# A minibinder against a Halomonas YjbF family lipoprotein

The binder covers a face of β-strands and adjoining loops on its target, a YjbF family lipoprotein from Halomonas. This surface mixes nonpolar side chains with small polar ones. The binder, a helical chain of 94 residues, meets it mainly through its first two helices.

Target sequence: MLLVKKLQSDKGRPKAAFSRALKVSGLLVAALILNGCASGGATPLEDAVKSLLPGDAGHVQQASEIAFASLVVDTGDRSGVLVLGALGGSTTFWPTGNNGMLSLYHEGLQATAGLPEDLLTTRYMPFQASKMPQANKAATAYVPWQQATPLEYRLERLWEDSDGLTRALGADARLSCATPKVVTLPLGEQRVEVCTAQRHWDDGSRSRATLWRDSQSRRLWAVDEVAWPDGPRIQWEVARPWW

Starting binder: MSKLTDEEMERIYKIVRFMLLHFVFGDKGETTPEERGEALRQVLEQSFDLDEEQIDKIVEAFLKLLEEGKGKTFDEVQELLKKAFAELKKENKK

Here is the predicted structure of the unmutated complex.
């Protein structure tokens, strides 16, 4: 699966289709009218949204019927289906409504655009490496959930608050994963490890992230986290993978 | 080709910033400049009602920023981005 193949079909997303008044069917999927990137599916997202299935269960069923790589996303205030917009290495870019975006790096939340407070950067590093001067300037990207657990790591985030000011906070974290179990996801049963990241933020606050890690590939099928203390809670699950 | 509103330009700025910060600080060694430009193009085509000339100009500016941003700090990259977008705004009004 290549992002370039999805890119070639992006010319098939005419202006009218993206901004079309057919948003009437997308109220629950809020500006998730993205098509043309998937290699096999050209069905407009609006047809999936017209499902008579209500609530979160309806969103999950709609997402599994979409022929494109997709996520079901829930931020507490809204839920919807996002269709993959672009790939860049191990990063996926997911257009949201109102010209917004989120990105996942190895399926972990990386950044957002178009929210009232936007996550600008996310960086992970091994805990011991975080204590060395200048350790992160030339470091290869580090992905804690792809490592054997339990482990400790450092998380650092920058975000832009609602006044446009850049805020920064880091956390020391511990990741541990339970033994594999079968869970039901939009594409059916998957064998996952339920992992918990206990985050101790530099301001003294604490939070927890839950990751549903594939038992073999360690890719993430679902994530539930708070981006920073008192920040947005964002959860998503893969409806149709791009791998 | 229609001119973009200030609101549209601000939203494009945030998307370009989002992609720039990722590729300068997050994605070390995983992508080529061509892949990065193509990723931005796809995002712009899906998120905005832009013609190809508008998208080409934004992607060209983005690729230039990627090169100029090598080895820079977060604040330096932000300043480069603000300057580049000020120029894009001027061209949009012409």
């Amino acid at each position: 699966m290549l992002l370039v193949k999805k890119l070639q079909s992006d010319k098939g997303r005419p202006k009218a289709a993206f901004s079309r008044a057919l948003k009437v069917s997308g109220l629950l999927v809020a500006a998730l009218i993205l098509n043309g990137c998937a290699s096999g599916g050209a069905t407009p997202l609006e047809d999936a949204v017209k499902s008579l299935l209500p609530g979160d269960a309806g969103h999950v069923q709609q997402a599994s019927e979409i022929a494109f790589a997709s996520l079901v996303v829930d931020t507490g205030d809204r839920s919807g289906v996002l269709v993959l917009g672009a790939l860049g290495g191990s990063t996926t870019f997911w257009p949201t409504g109102n010209n917004g975006m989120l990105s996942l790096y190895h399926e972990g939340l990386q950044a957002t655009a178009g929210l009232p407070e936007d996550l600008l950067t996310t960086r992970y590093m091994p805990f011991q490496a975080s204590k060395m001067p200048q350790a992160n300037k030339a470091a290869t990207a580090y992905v804690p959930w792809q490592q054997a657990t339990p482990l400790e790591y450092r998380l650092e985030r920058l975000w832009e608050d609602s006044d446009g000011l850049t805020r920064a906070l880091g956390a020391d974290a511990r990741l541990s994963c339970a033994t594999p179990k079968v869970v039901t996801l939009p594409l059916g049963e998957q064998r996952v490890e339920v992992c918990t990241a206990q985050r101790h933020w530099d301001d003294g606050s604490r939070s927890r992230a839950t990751l549903w890690r594939d038992s073999q590939s360690r890719r993430l099928w679902a994530v539930d986290e708070v981006a920073w203390p008192d920040g947005p809670r964002i959860q998503w699950e893969v409806a149709r993978p791009w791998w | 080709m229609s001119k973009l509103t200030d609101e549209e330009m601000e939203r494009i700025y945030k998307i370009v910033r989002f992609m720039l910060l990722h590729f300068v600080f997050g994605d070390k060694g995983e992508t080529t400049p061509e892949e990065r430009g193509e990723a931005l193009r796809q995002v712009l085509e899906q998120s905005f009602d832009l013609d190809e000339e508008q998208i080409d100009k934004i992607v060209e500016a983005f690729l230039k920023l990627l090169e100029e941003g090598k080895g820079k700090t977060f604040d330096e990259v932000q300043e480069l981005l603000k300057k580049a977008f000020a120029e894009l705004k001027k061209e949009n009004k012409k």

All structures and binding changes here are computed predictions, not measurements. Each variant is built on, and compared with, the best design so far, called the template. Replaced residues are always the binder's, and their contact partners the target's.

1. This variant puts tyrosine in place of Leu44 and glutamine in place of Glu45, helix 2 residues with no steady hold on the target. The predicted result is that binding deteriorates. Neither new residue makes a steady contact, but the binder shifts and its Arg11 loses a hydrogen bond to the backbone of target Asn98. The effect seems indirect, and the template stays.

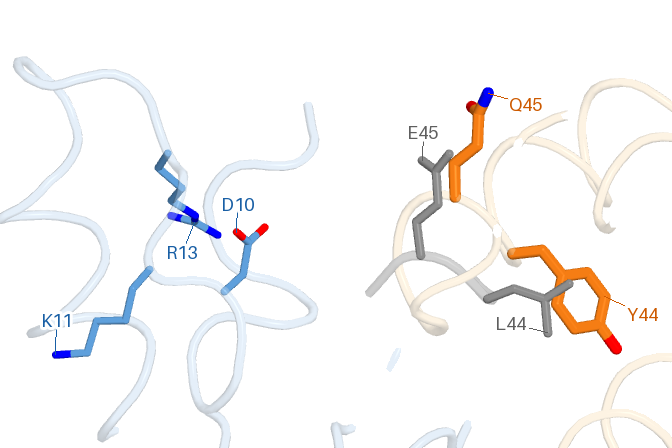
Tyr44 and Gln45 with target Asp10, Lys11 and Arg13; in close-ups, old side chains are gray, new ones orange and target residues blue. In every panel, a dashed line is a polar contact in that particular model; some don't hold up in repeat predictions, and the text doesn't count them.

2. Lysine goes in place of Arg11, phenylalanine in place of Gln46 and alanine in place of Glu79. Arg11 hydrogen-bonds to target Asn98 and Asn99, Gln46 lies on Gly85 and Pro95 and bonds to the Gly85 backbone, and Glu79 has no steady partner. The combination improves predicted binding. Lys11 keeps the bond to Asn99, Phe46 covers Gly85 and Pro95, and Ala79 stays clear. A ring may suit that flat patch, but no replacement can be credited alone. This becomes the template.

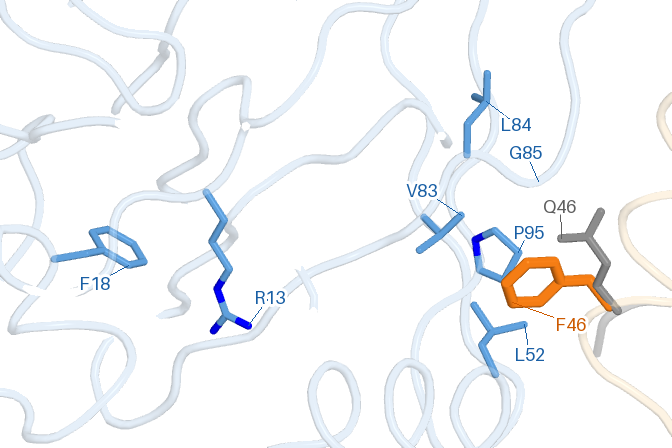
Phenylalanine in place of Gln46, with target Val83, Gly85 and Pro95.

3. In helix 1, tyrosine goes in place of Arg17, which touches target Leu120 and forms a salt bridge with Glu160, and proline in place of Phe23, which rests on Phe93. According to the model, affinity probably falls sharply. No reliable complex emerges. Losing the charge pair and an aromatic contact could each contribute, so the template stands.

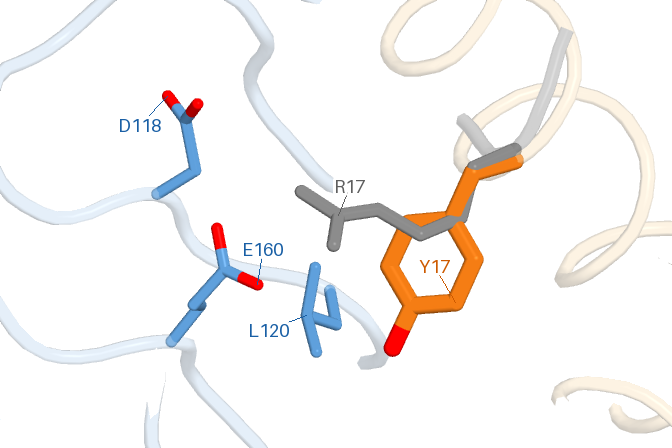
Tyrosine in place of Arg17, laid onto the template's pose, with target Asp118, Leu120 and Glu160.

4. This variant has leucine in place of Lys11, serine in place of His22 and histidine in place of Phe74. The old residues bond to target Asn99, bond to Thr91 while touching Phe93, and cover Leu120, Leu158 and Thr166, respectively. The binder is expected to attach less firmly. Leu11 touches Asn99 but cannot hydrogen-bond to it, Ser22 trades Thr91 for bonds to Ser103 and Gln110, and His74 retains only Leu158. The new bonds apparently fail to repay the losses, and the template stays.

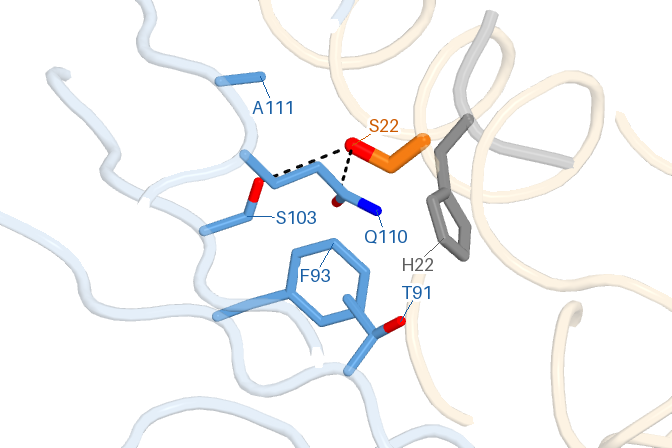
Serine in place of His22, with target Thr91, Phe93, Ser103 and Gln110.

5. Leucine again goes in place of Lys11, the partner of target Asn99, now with tryptophan in place of Arg17, the partner of Glu160. The computed consequence is a large loss of binding. The model cannot place the binder with confidence. Since variant 4 docks with Leu11, suspicion falls on the bulky, uncharged Trp17. Neither replacement is kept.

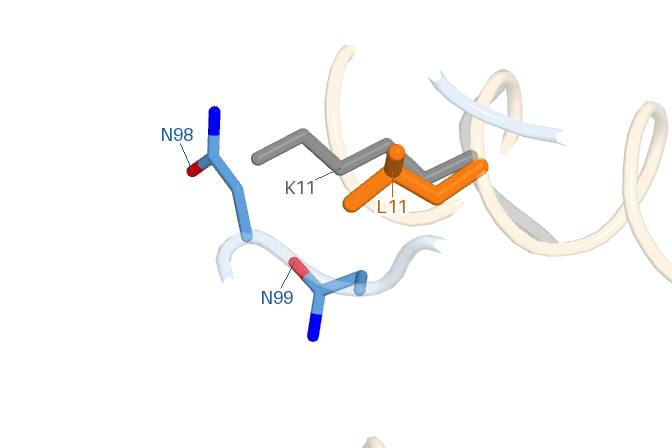
Leucine in place of Lys11, laid onto the template's pose, with target Asn98 and Asn99.

6. Serine goes in place of Met1 and alanine in place of Asp27, loop residues without steady target contacts. These changes leave predicted affinity about the same. Ser1 stays free, while Ala27 meets target Tyr105, a contact perhaps too small to matter alone. The template is unchanged.

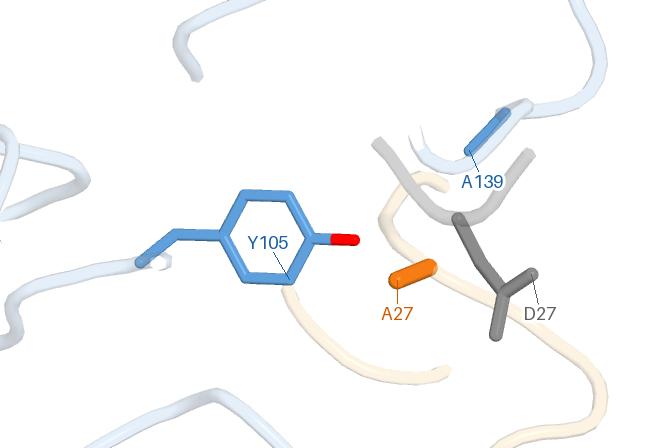
Alanine in place of Asp27, with target Tyr105 and Ala139.

7. Alanine in place of Asp27 returns, with valine in place of Gly26, at the end of helix 1, and aspartate in place of Lys93. None of the old residues engages the target steadily. The prediction is that binding improves. Val26 reaches target Tyr105 and Arg123, and the binder's Ala27, His22 and Glu30 also settle against Tyr105. Given variant 6, valine's added nonpolar surface is the likeliest cause, although the non-contacting Asp93 cannot be excluded. All three enter the template.

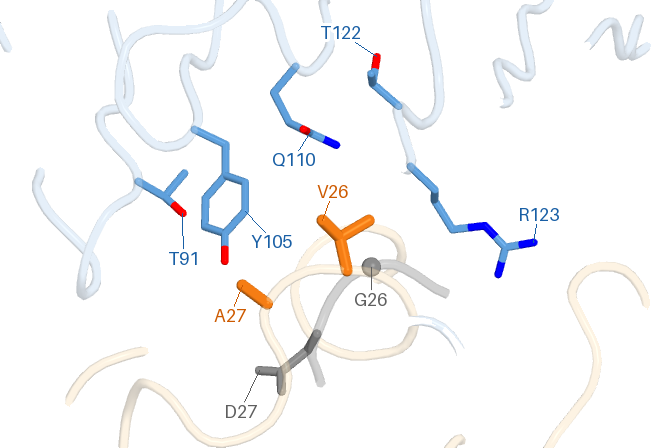
Val26 and Ala27 with target Tyr105, Gln110 and Arg123.

8. Leucine goes in place of Phe25, alanine in place of Phe46 and methionine in place of Gln78. Phe46 rests on target Gly85, while Phe25 and Gln78 only graze Arg123 and Thr166, respectively. The set has little effect on modelled binding. Leu25 remains marginal, Met78 has no steady partner, and Ala46 just brushes Pro95. The ring at 46 therefore seems dispensable, though the template retains it.

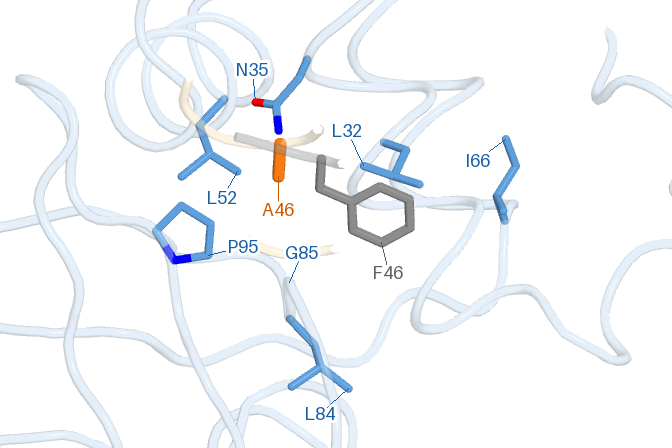
Alanine in place of Phe46, with target Leu84, Gly85 and Pro95.

9. This variant has methionine in place of Ile15, isoleucine in place of Glu30 and leucine in place of Phe48. Ile15 touches target Met101, loop residue Glu30 hydrogen-bonds to Tyr105 and the Ser90 backbone, and Phe48 lies against Asn99. The model suggests much lower affinity. It finds no dependable arrangement. Isoleucine cannot make glutamate's hydrogen bonds, a plausible cause, though the other replacements may contribute. The template stays.

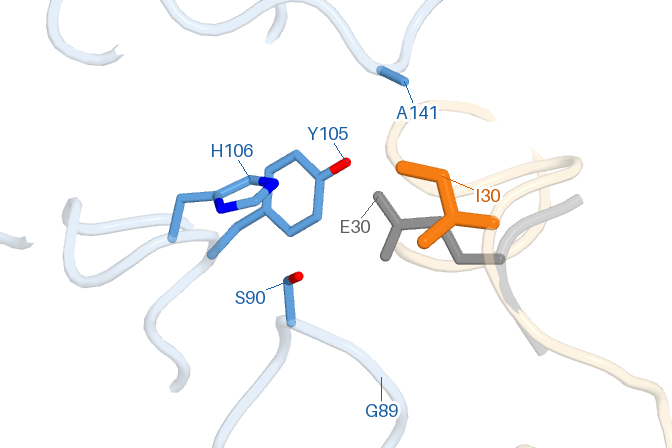
Isoleucine in place of Glu30, with target Ser90, Tyr105 and His106.

10. Lysine goes in place of His22, tryptophan in place of Glu30 and threonine in place of Val43. His22 bonds to target Thr91, Glu30 bonds to Ser90 and Tyr105, and Val43 sits on Phe93 and Met101. The binder is predicted to attach far less firmly. Its position is again uncertain. Disturbing the polar network while bringing a hydroxyl to a nonpolar patch may be too much at once. Nothing is carried forward.

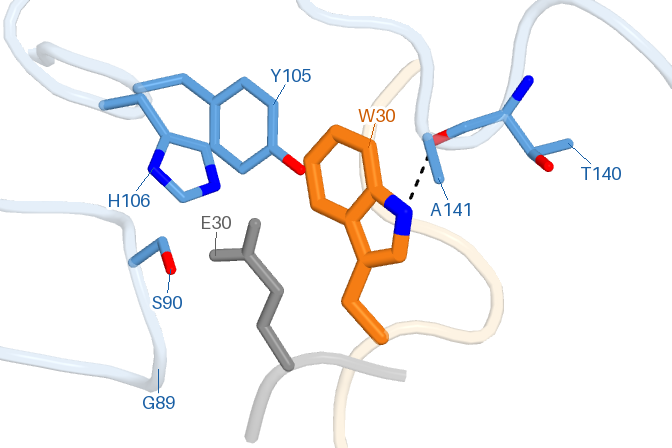
Tryptophan in place of Glu30, with target Ser90, Tyr105 and His106.

11. Arginine goes in place of Lys11, serine in place of Ala27 and histidine in place of Phe46, whose target partners are Asn99, Tyr105 and Gly85, respectively. The computed outcome is no real difference in binding. Arg11 bonds to the backbone at Asn98 and Asn99, Ser27 still meets Tyr105, and His46 rests on Pro95. Each seems an adequate substitute, and the template stays.

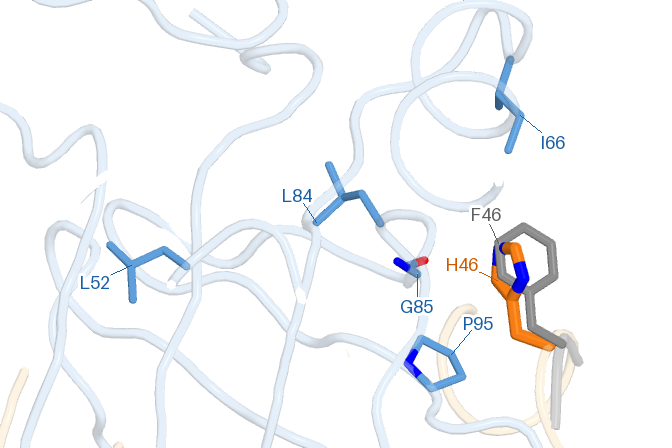
Histidine in place of Phe46, with target Leu84, Gly85 and Pro95.

12. Proline goes in place of Phe18, a helix 1 residue covering target Phe93, Met101, Ser103, Ala111 and Thr112, and lysine in place of Arg36, which has no steady partner. The pair increases predicted affinity. Pro18 only skims the target and Lys36 stays clear. Elsewhere, binder Met19 gains Met101, Ala39 gains Phe93 and Glu30 adds a bond to Ser90, while Val26 and Phe74 lose some contacts. Removing the ring may let the helices seat differently, but proline usually strains a helix and the contacts do not fully explain the gain. This becomes the template.

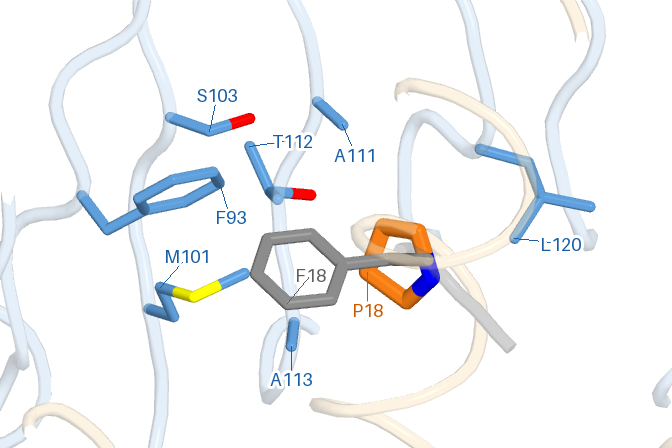
Proline in place of Phe18, with target Phe93, Met101, Ala111 and Thr112.

13. This variant has tyrosine in place of Arg17, arginine in place of Glu30 and asparagine in place of Asp49. Arg17 pairs with target Glu160, Glu30 bonds to Ser90 and Tyr105, and Asp49 is free. Predicted binding deteriorates greatly. The binder shifts, Tyr17 keeps only Leu120, Arg30 touches Ala141 instead of its predecessor's partners, and Asn49 remains free. Binder Lys14 takes up Glu160, apparently without compensating for the lost polar anchors. The template stands.

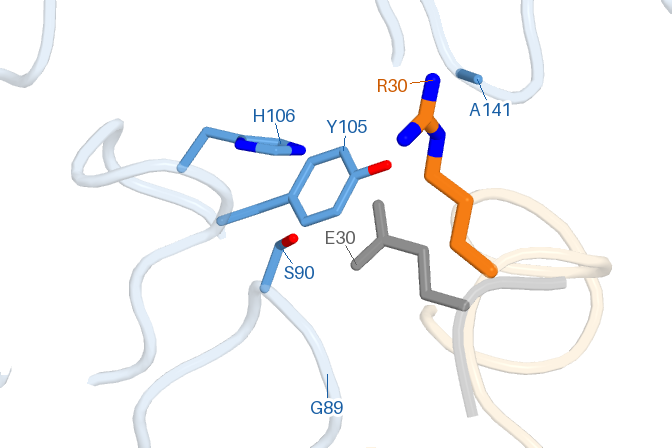
Arginine in place of Glu30, with target Ser90, Tyr105 and Ala141.

14. Glutamate goes in place of Arg41 and valine in place of Glu45, both in helix 2 and without steady target contacts. The pair scarcely affects expected binding. Glu41 stays free and Val45 touches target Lys23, outside the main site, which presumably adds little. Neither is adopted.

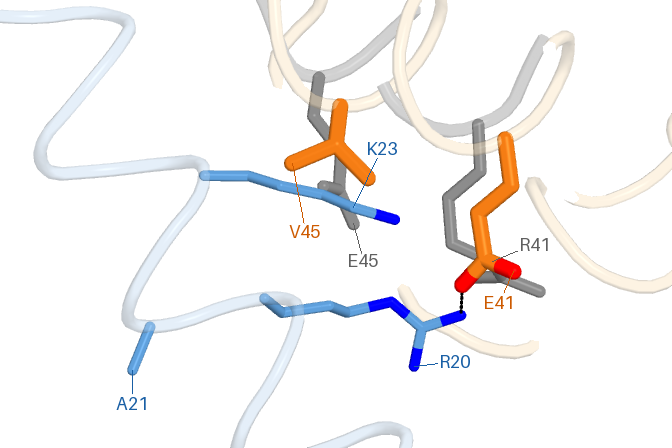
Glu41 and Val45 with target Arg20, Ala21 and Lys23.

15. Tyrosine goes in place of Phe46, which covers target Val83, Gly85 and Pro95, and glutamine in place of Ser47, whose backbone bonds to Asn99. By the model's estimate, affinity is about the same. Tyr46 keeps Gly85 and Pro95, while Gln47 keeps the Asn99 bond and adds bonds to the Thr96 and Gly100 backbone. These may merely replace bonds to water. The template stays.

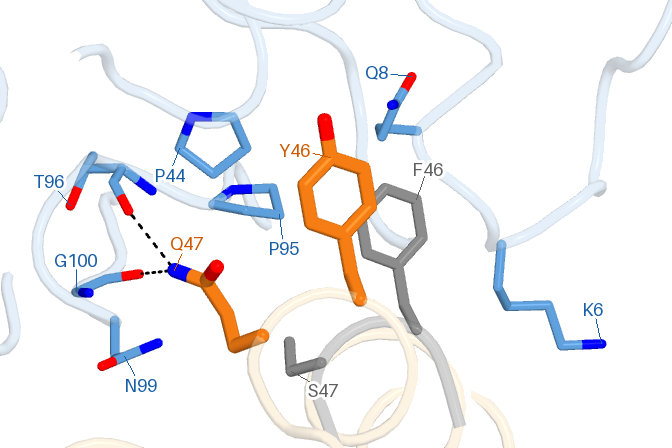
Tyr46 and Gln47 with target Pro95, Thr96, Asn99 and Gly100.

The best design is variant 12, which also carries the replacements of variants 2 and 7. It is predicted, with a confidently modelled interface, to bind far better than the starting design.

Final binder: MSKLTDEEMEKIYKIVRPMLLHFVFVAKGETTPEEKGEALRQVLEFSFDLDEEQIDKIVEAFLKLLEEGKGKTFDEVQALLKKAFAELKKENDK

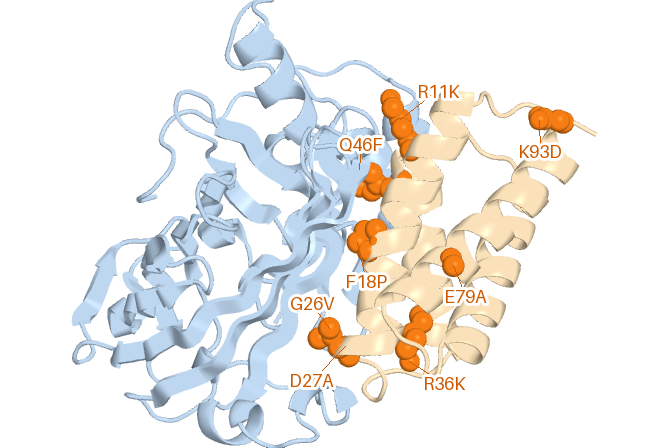
The final complex, with the target pale blue, the binder pale orange and side chains that differ from the start as orange spheres.

For this target, the predictions favor nonpolar cover for Phe93 and Met101, supplied by binder Ile15, Met19, Phe23, Ala39 and Val43, and compact side chains at 26 and 27 against target Tyr105. Around these they favor polar anchors: binder Arg17 for target Glu160, His22 for Thr91 and Gln110, Glu30 for Ser90 and Tyr105, and lysine or arginine at 11 for Asn99. Binder position 46 tolerates varied side chains, and 18 needs no large ring. The predictions argue against aromatic residues at 17, replacing His22 or Glu30, and leucine at 11, although each of these was tried only alongside other changes.